Researcher: The target is a DUF4402 domain-containing protein from Pseudomonadota: MKSVVVALIALFTLHLAYNASSATTADISTHNSDQFYDINMEILVSGEITSKPRIILKVGGSGSIELSSDEDNYLIAVQTGSPQIESGEVLVPTSFDFTYETQGEAGKINTRMNLPLGQTVYLGSKTNMDGDVQLNASINVIAEAPKW

The starting nanobody, numbered sequentially along its chain, is: EVQLVESGGGLVEAGGSLRLSCVASGLTSSISPMAWFRQVPGQEREFVSHIRLGDGSTYYADSVKGRFTISRDNAKNAMYLQMNELKPDDTAVYYCAARITSYEGGEPTAIVEFWGQGTQVTVSS

The two are predicted to dock like this:
Amino acid sequence: MKSVVVALIALFTLHLAYNASSATTADISTHNSDQFYDINMEILVSGEITSKPRIILKVGGSGSIELSSDEDNYLIAVQTGSPQIESGEVLVPTSFDFTYETQGEAGKINTRMNLPLGQTVYLGSKTNMDGDVQLNASINVIAEAPKW
Amino acid sequence: EVQLVESGGGLVEAGGSLRLSCVASGLTSSISPMAWFRQVPGQEREFVSHIRLGDGSTYYADSVKGRFTISRDNAKNAMYLQMNELKPDDTAVYYCAARITSYEGGEPTAIVEFWGQGTQVTVSS
């Protein structure tokens, strides 16, 4: 996290200029329904990243995905609000509801917070018999979903 | 959790062939597209090829056109990459990737993206 919005934006815009999520503060403050949040998550088990899901949502939108295999069920639900500007920093209201069941053991990580842009943030963890499950996320604003 | 599991990597002489497989599990929705990427340590991950569920359309990076063929078994949520005429420059960790897109009124509203752990391909000269 950094107060890059005012003093460092002029210098760091070149480092992030190719990424729509690094748009100027003016672009972000004029957000509309055509912009998207690019949300990158990390799921860790016993300190090791096992999955890096990416969810791209319209600004202020929500989405979820249910994942299942022979012995595992996972649900990731994300809700977002409009960007807020506080002291020159863009913050995004978010709600993360991560529910999992693996080999008969269930757990949840539910977190509501205002996320700064471009920083990976710890969202929570839950102790399981086979090791801790942890969720981290970062969020950025982009003009459109990346093509492959 | 969605899991993408790659297999079929290994060591091969230049001019040889390998077939990579990627099996997706844990999904309750259709996956489209599925893709292959590759990465050499210290370099950015490079797009190789993708395939879409509906029309089965394919796309290839210029560096692999004519040598690589992507295909899919929709019943098994599996994707394959046939790599022919391999060159030392094809040496990399190959990653399987997949997307699930939600639409509202024909416009994307949410995209979920998944990646495998990678399989090493080494092409000796």

Modeller: All structures and outcomes here come from computation, not from experiment.

Researcher: In the binder's CDR3, A97 and R99 rest against target W148, and R99 also hydrogen-bonds to the backbone of target P146. Does A97->L with R99->V weaken or strengthen binding?

Modeller: It greatly weakens predicted binding, and no reliable pose emerges. Removing R99 should ease repulsion from nearby target R54, but losing its hydrogen bond or crowding W148 may cost more.

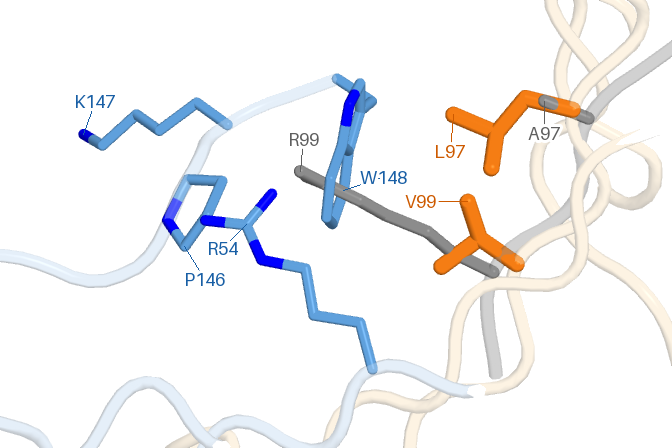
R99->V and A97->L are shown with old side chains gray, new ones orange, and target R54, P146, K147 and W148 blue. These views use one predicted model apiece and draw its polar contacts as dashes; the text follows the consensus of the predictions, so the two can differ.

Researcher: Next to A97, binder A98 only grazes target W148. Does A97->Q with A98->G hurt binding?

Modeller: Yes, predicted binding suffers badly, with no dependable pose. Glutamine may be too large or polar beside the tryptophan, or glycine may loosen the base of CDR3.

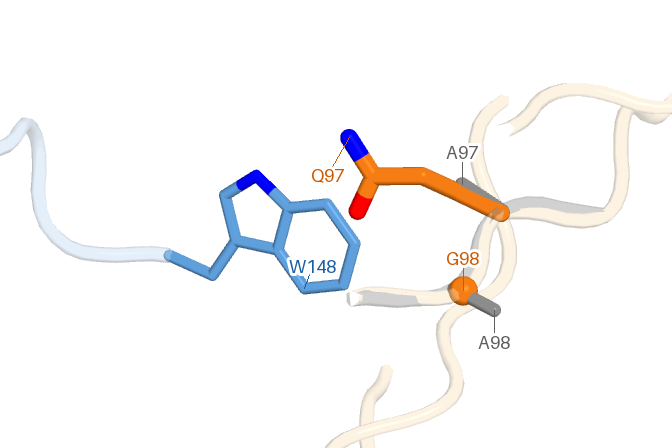
A97->Q and A98->G are overlaid on the earlier pose beside target W148.

Researcher: Binder I111 lies against target I56, and their backbones hydrogen-bond. Is it correct that I111->W, with A98->Y at the edge of target W148, outperforms the incumbent, our best design so far?

Modeller: Incorrect; it is predicted to underperform severely and cannot be placed with confidence. Either bulky ring might disturb the loop's fit.

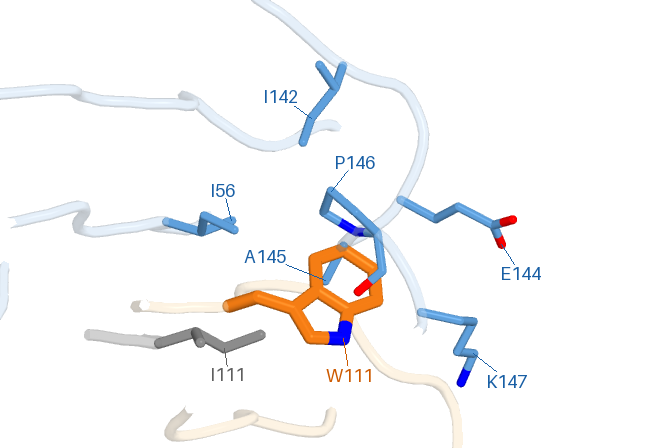
I111->W is overlaid on the earlier pose near target I56, A145 and P146.

Researcher: P33 in CDR1 contacts target W148, while P108 in CDR3 brushes target F36 and K58. How does the mutant with P33->I and P108->A stack up against the incumbent?

Modeller: Roughly level in the predictions, so the starting design stays. The pose shifts, I33 still meets W148, and A108 skims K58. Neither proline seems essential in this setting.

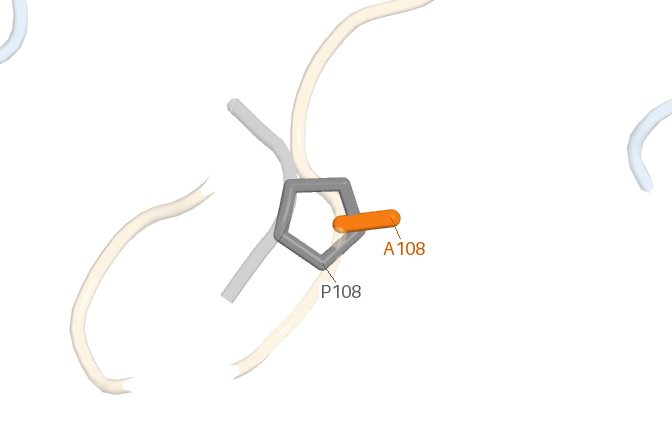
P108->A is shown with the old binder laid onto the new pose and no target residue near enough to draw.

Researcher: G26 in CDR1 hardly reaches target S68, and F114 in CDR3 sits against target L67. How would G26->F with F114->Y change engagement?

Modeller: It strengthens modelled engagement, and both substitutions enter the incumbent. In a shifted pose, Y114 contacts target I65 and L67 and hydrogen-bonds to the backbone of E66, while F26 finds no lasting partner. The tyrosine's added contacts may explain the gain, though an indirect effect of F26 remains possible.

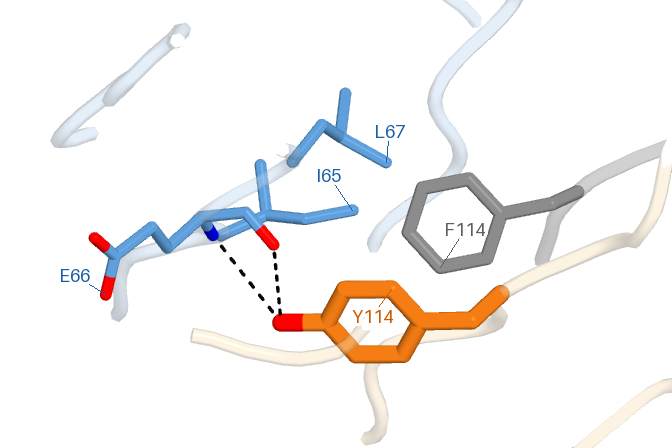
F114->Y appears with target I65, E66 and L67.

Researcher: Consider Y114->H at that same patch, with A97->I beside target W148. Could you advise me whether they weaken or strengthen the grip?

Modeller: They sharply weaken the predicted grip, leaving no trustworthy pose. Histidine offers less hydrophobic surface to target I65 and L67, and isoleucine may crowd W148.

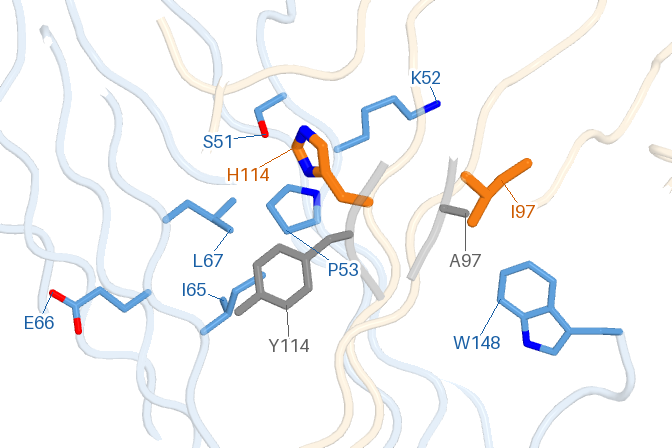
Y114->H and A97->I appear with target residues including I65, E66, L67 and W148.

Researcher: Binder T109 makes a backbone hydrogen bond with target K58, and binder Y114 covers target I65 and L67. Does T109->N with Y114->D weaken or strengthen binding?

Modeller: It weakens computed binding by a wide margin, with no convincing placement. A charged aspartate on that hydrophobic patch is a plausible cause, although the asparagine's effect cannot be separated out.

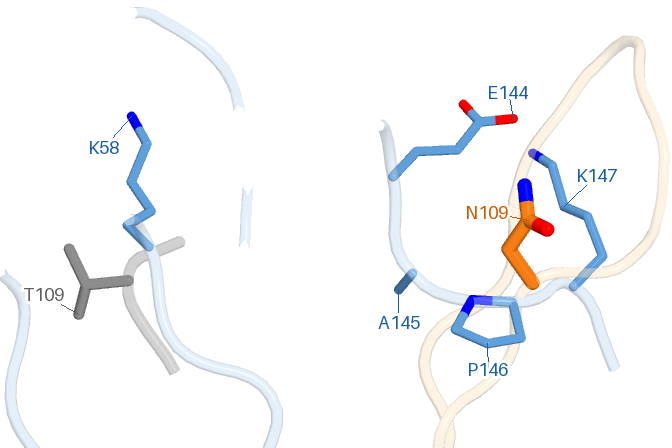
T109->N is overlaid on the earlier pose near target K58 and E144 through K147.

Researcher: Does A97->V, against target W148, hurt binding when paired with P108->K, where proline lightly touches target F36 and K58?

Modeller: Yes, it hurts predicted binding. The pose shifts, with V97 still on W148 and K108 just reaching K58. Binder V2 and F26 gain contact with target L67, while binder E1 leaves target E66. Even valine may be too big at 97, or the two lysines may repel.

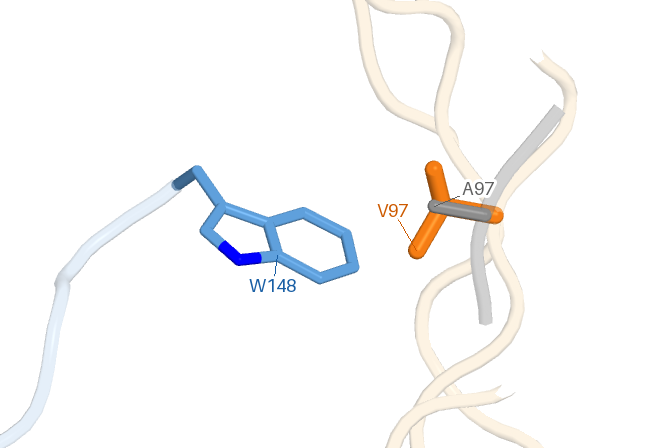
A97->V is shown beside target W148, with the old binder laid onto the new pose.

Researcher: Binder E113 pairs backbones and forms a salt bridge with target R54, and like binder R99 it flanks target W148. Is it correct that R99->K with E113->M outperforms the incumbent?

Modeller: Incorrect; it falls far short in the predictions, without a reliable pose. Methionine cannot form the salt bridge, and lysine keeps arginine's charge but lacks its flat end group, which may suit the tryptophan.

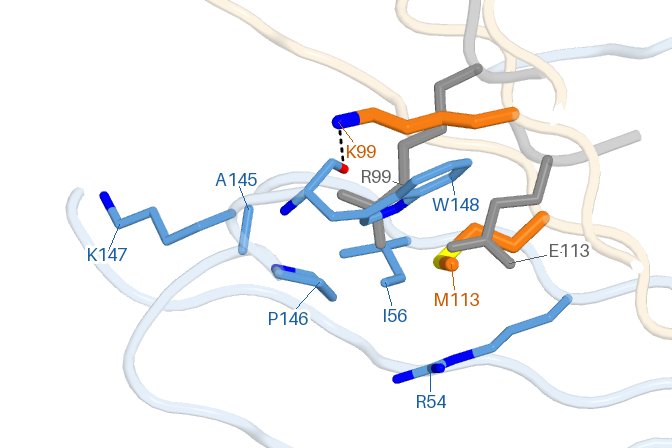
E113->M and R99->K appear with target residues including R54, P146 and W148.

Researcher: At those same positions, facing target R54, P146 and W148, how does R99->A with E113->H stack up?

Modeller: Far behind the incumbent on predicted binding, and again the placement is uncertain. Alanine probably cannot reach P146, and histidine offers R54 no negative charge.

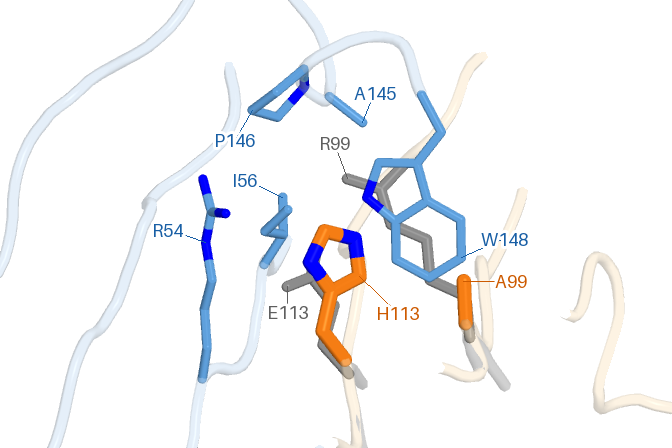
E113->H and R99->A are overlaid on the earlier pose near target R54, P146 and W148.

Researcher: S102 in CDR3 has no stable target contact, while binder Y114 touches target I65 and L67 and bonds to the E66 backbone. How would S102->N with Y114->F change engagement?

Modeller: It greatly strengthens predicted engagement, and this mutant becomes the incumbent. N102 hydrogen-bonds to the backbone of target S64, and F114 settles against target P53 and L67. As the pose shifts, binder E1 leaves the like-charged target E66 for T50 and D72, binder V2 pairs backbones with T50, and binder R99 is no longer close to target R54. New hydrogen bonds and less repulsion probably help, but neither substitution can take sole credit.

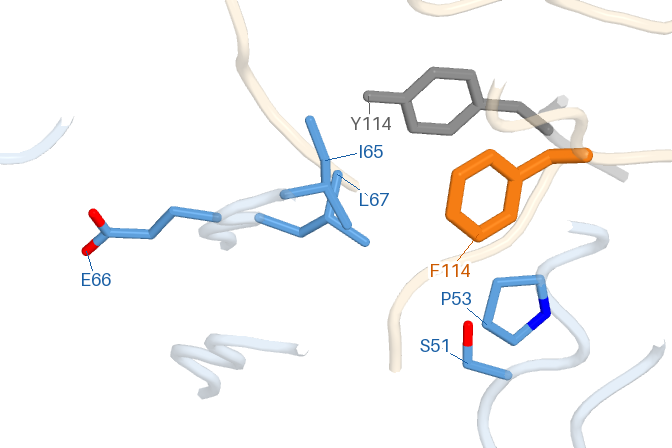
Y114->F appears with target S51, P53, I65, E66 and L67.

Researcher: Binder F26 now rests on target L67, and binder I111 keeps its backbone bond to target I56. Could you tell me whether F26->Y with I111->Y weakens or strengthens the grip?

Modeller: It weakens the modelled grip severely. Y111 keeps the bond and contacts target F36, I56 and A145, but the pose moves, Y26 has no steady partner, and binder E1 and V2 lose their hold on target T50 and D72. Local packing seems to come at the expense of the binder's N-terminus.

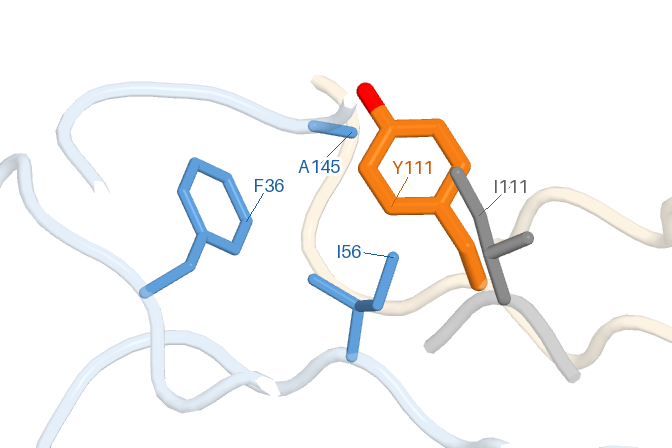
I111->Y appears with target F36, I56 and A145.

Researcher: Binder R99 still bonds to target P146, and binder E113 to target R54, both alongside W148. Does R99->S with E113->F weaken or strengthen binding?

Modeller: It weakens predicted binding drastically, and no credible pose remains. An aromatic ring apparently cannot make up for losing both the salt bridge and arginine's reach.

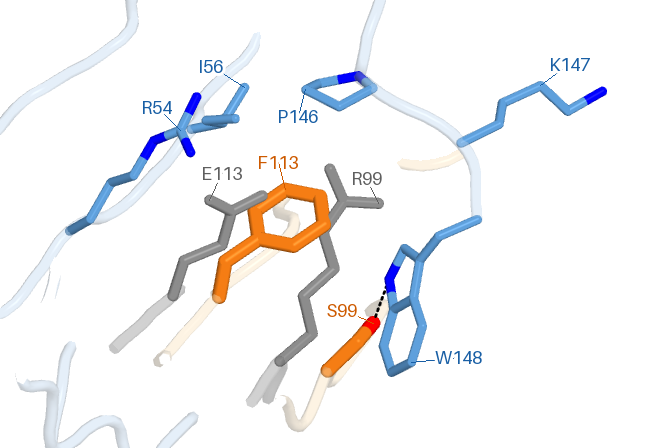
E113->F and R99->S appear with target R54, I56, P146, K147 and W148.

Researcher: Binder V112 nestles against target I55 and I65. Does V112->Y hurt binding when combined with R99->Y, beside target P146 and W148?

Modeller: Yes, the computed loss is large. Y112 retains both contacts and adds a hydrogen bond to the target's S64 backbone, while Y99 touches W148 but loses the P146 bond. The pose shifts, and binder E1 and V2 lose contacts with target T50. The rings may fit only by displacing the binder.

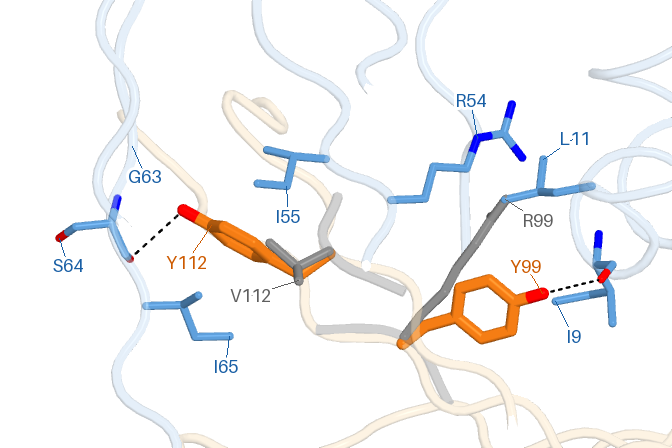
V112->Y and R99->Y are shown near target R54, I55, S64 and I65, with the old binder laid onto the new pose.

Researcher: Binder I100 touches target I65, and binder F114 spans target P53 and L67. Is it correct that I100->T with F114->V outperforms the incumbent?

Modeller: Incorrect; it is predicted to underperform. T100 has no persistent contact, and V114 keeps only L67. Backbone bonds from binder V2 and L27 to target T50 and S68 also disappear. The smaller side chains probably leave this hydrophobic surface underfilled.

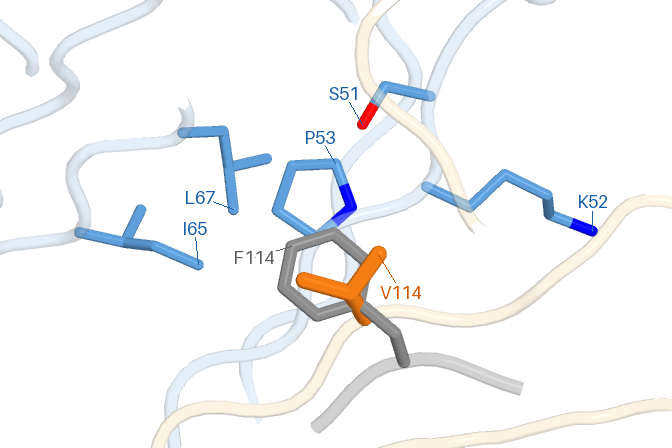
F114->V appears with target S51, K52, P53, I65 and L67.

Researcher: Binder T109 now only skims target L57, K58 and S62, while binder V112 contacts target I55 and I65. How would T109->P with V112->I change engagement?

Modeller: It strengthens predicted engagement, and both substitutions are carried forward. P109 grazes target I56, and I112 keeps I65 but not I55. Binder P108 now presses against target F36 and K58, although binder H50 packs less on target W148. The substituted residues' own contacts don't explain the gain; proline may stiffen the loop in a useful shape.

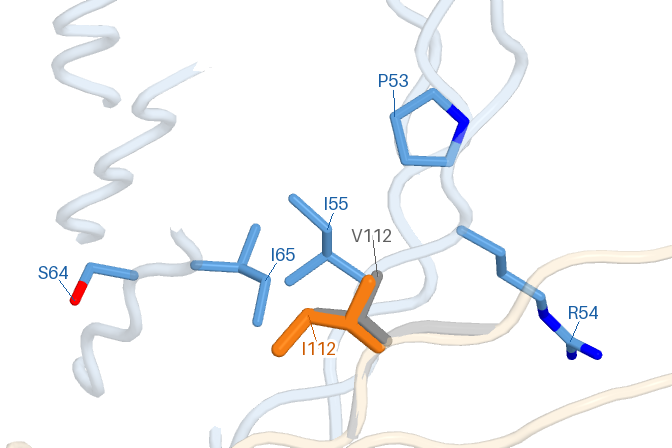
V112->I appears with target P53, R54, I55, S64 and I65.

Researcher: With binder F26 on target L67 and binder P108 on target F36 and K58, could you advise me whether F26->Y with P108->A weakens or strengthens the grip?

Modeller: It greatly weakens the expected grip. Y26 touches target L67 and S68, but A108 keeps only K58, and binder V2 and Q3 lose contacts with target S51 and T50. P108 may matter more now that it lies firmly on F36, or the added hydroxyl may unsettle the N-terminus, which loses contacts in both Y26 mutants.

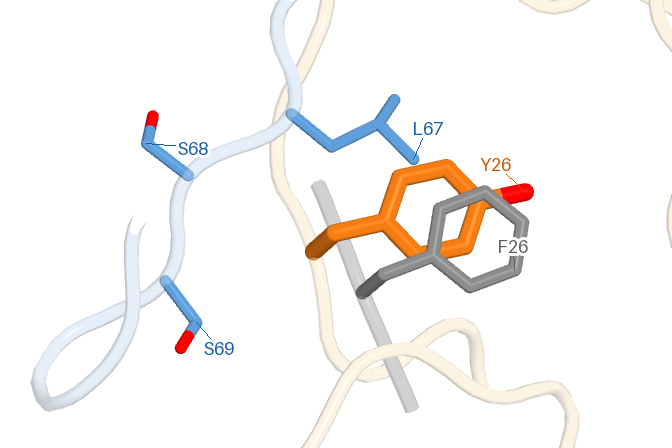
F26->Y appears with target L67, S68 and S69.

Researcher: Binder A98 remains at the fringe of target W148, and binder I111 pairs backbones with target I56. Does A98->E with I111->V hurt binding?

Modeller: Yes, predicted binding drops steeply. V111 keeps the pairing and leans on I56, while E98 scarcely meets W148, which loses a hydrogen bond from binder H50 and packing from binder W115. Glutamate may distort the tryptophan's pocket, though valine could contribute.

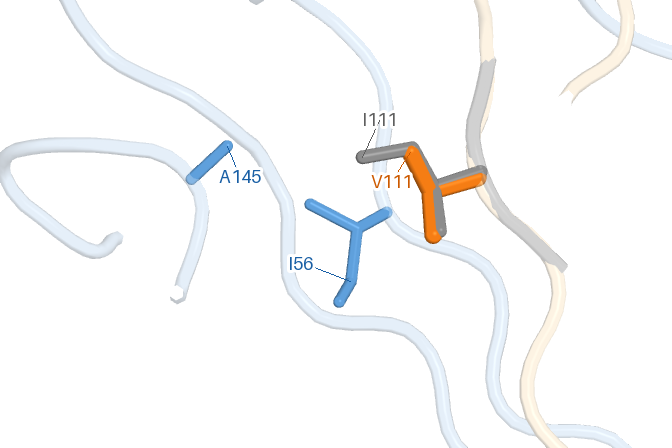
I111->V appears with target I56 and A145.

Researcher: Which design is best overall?

Modeller: The one carrying G26->F, S102->N, T109->P and V112->I, with position 114 back to phenylalanine. It is predicted to bind far better than the start, with a confidently modelled interface: EVQLVESGGGLVEAGGSLRLSCVASFLTSSISPMAWFRQVPGQEREFVSHIRLGDGSTYYADSVKGRFTISRDNAKNAMYLQMNELKPDDTAVYYCAARITNYEGGEPPAIIEFWGQGTQVTVSS

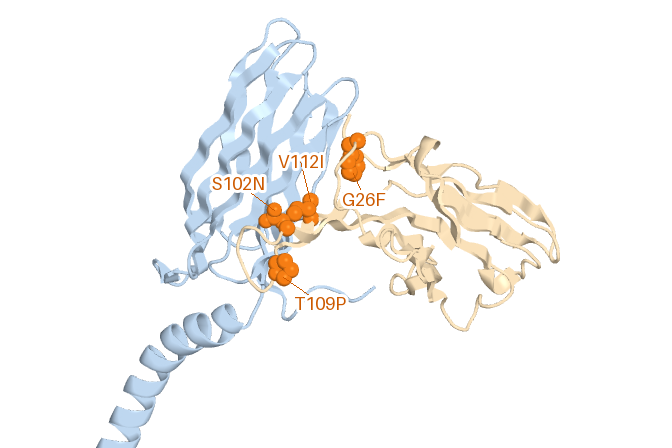
The whole final complex is shown with the target pale blue, the binder pale orange, and side chains that differ from the start as orange spheres.

Researcher: What does this target want from a binder?

Modeller: The predictions favor a pocket for target W148, lined by binder P33, A35, F37, F47, A97, R99, E113 and W115. They favor alanine at 97 and 98, arginine at 99 to reach the target's P146 backbone, and glutamate at 113 for target R54. Backbone pairing also carries the interface, joining binder I111, E113, V2 and L27 to target I56, R54, T50 and S68, respectively.

The target's hydrophobic P53, I65 and L67 suit phenylalanine at binder positions 26 and 114 and isoleucine at 100 and 112. Binder N102 adds a hydrogen bond, and prolines at 108 and 109 may steady the loop.

Because the substitutions come in pairs, each preference is an inference. With that caveat, the predictions argue against enlarging 97, replacing A98, R99 or E113, and placing tyrosine at 26, aromatic rings at 111 or 112, or histidine, aspartate or valine at 114.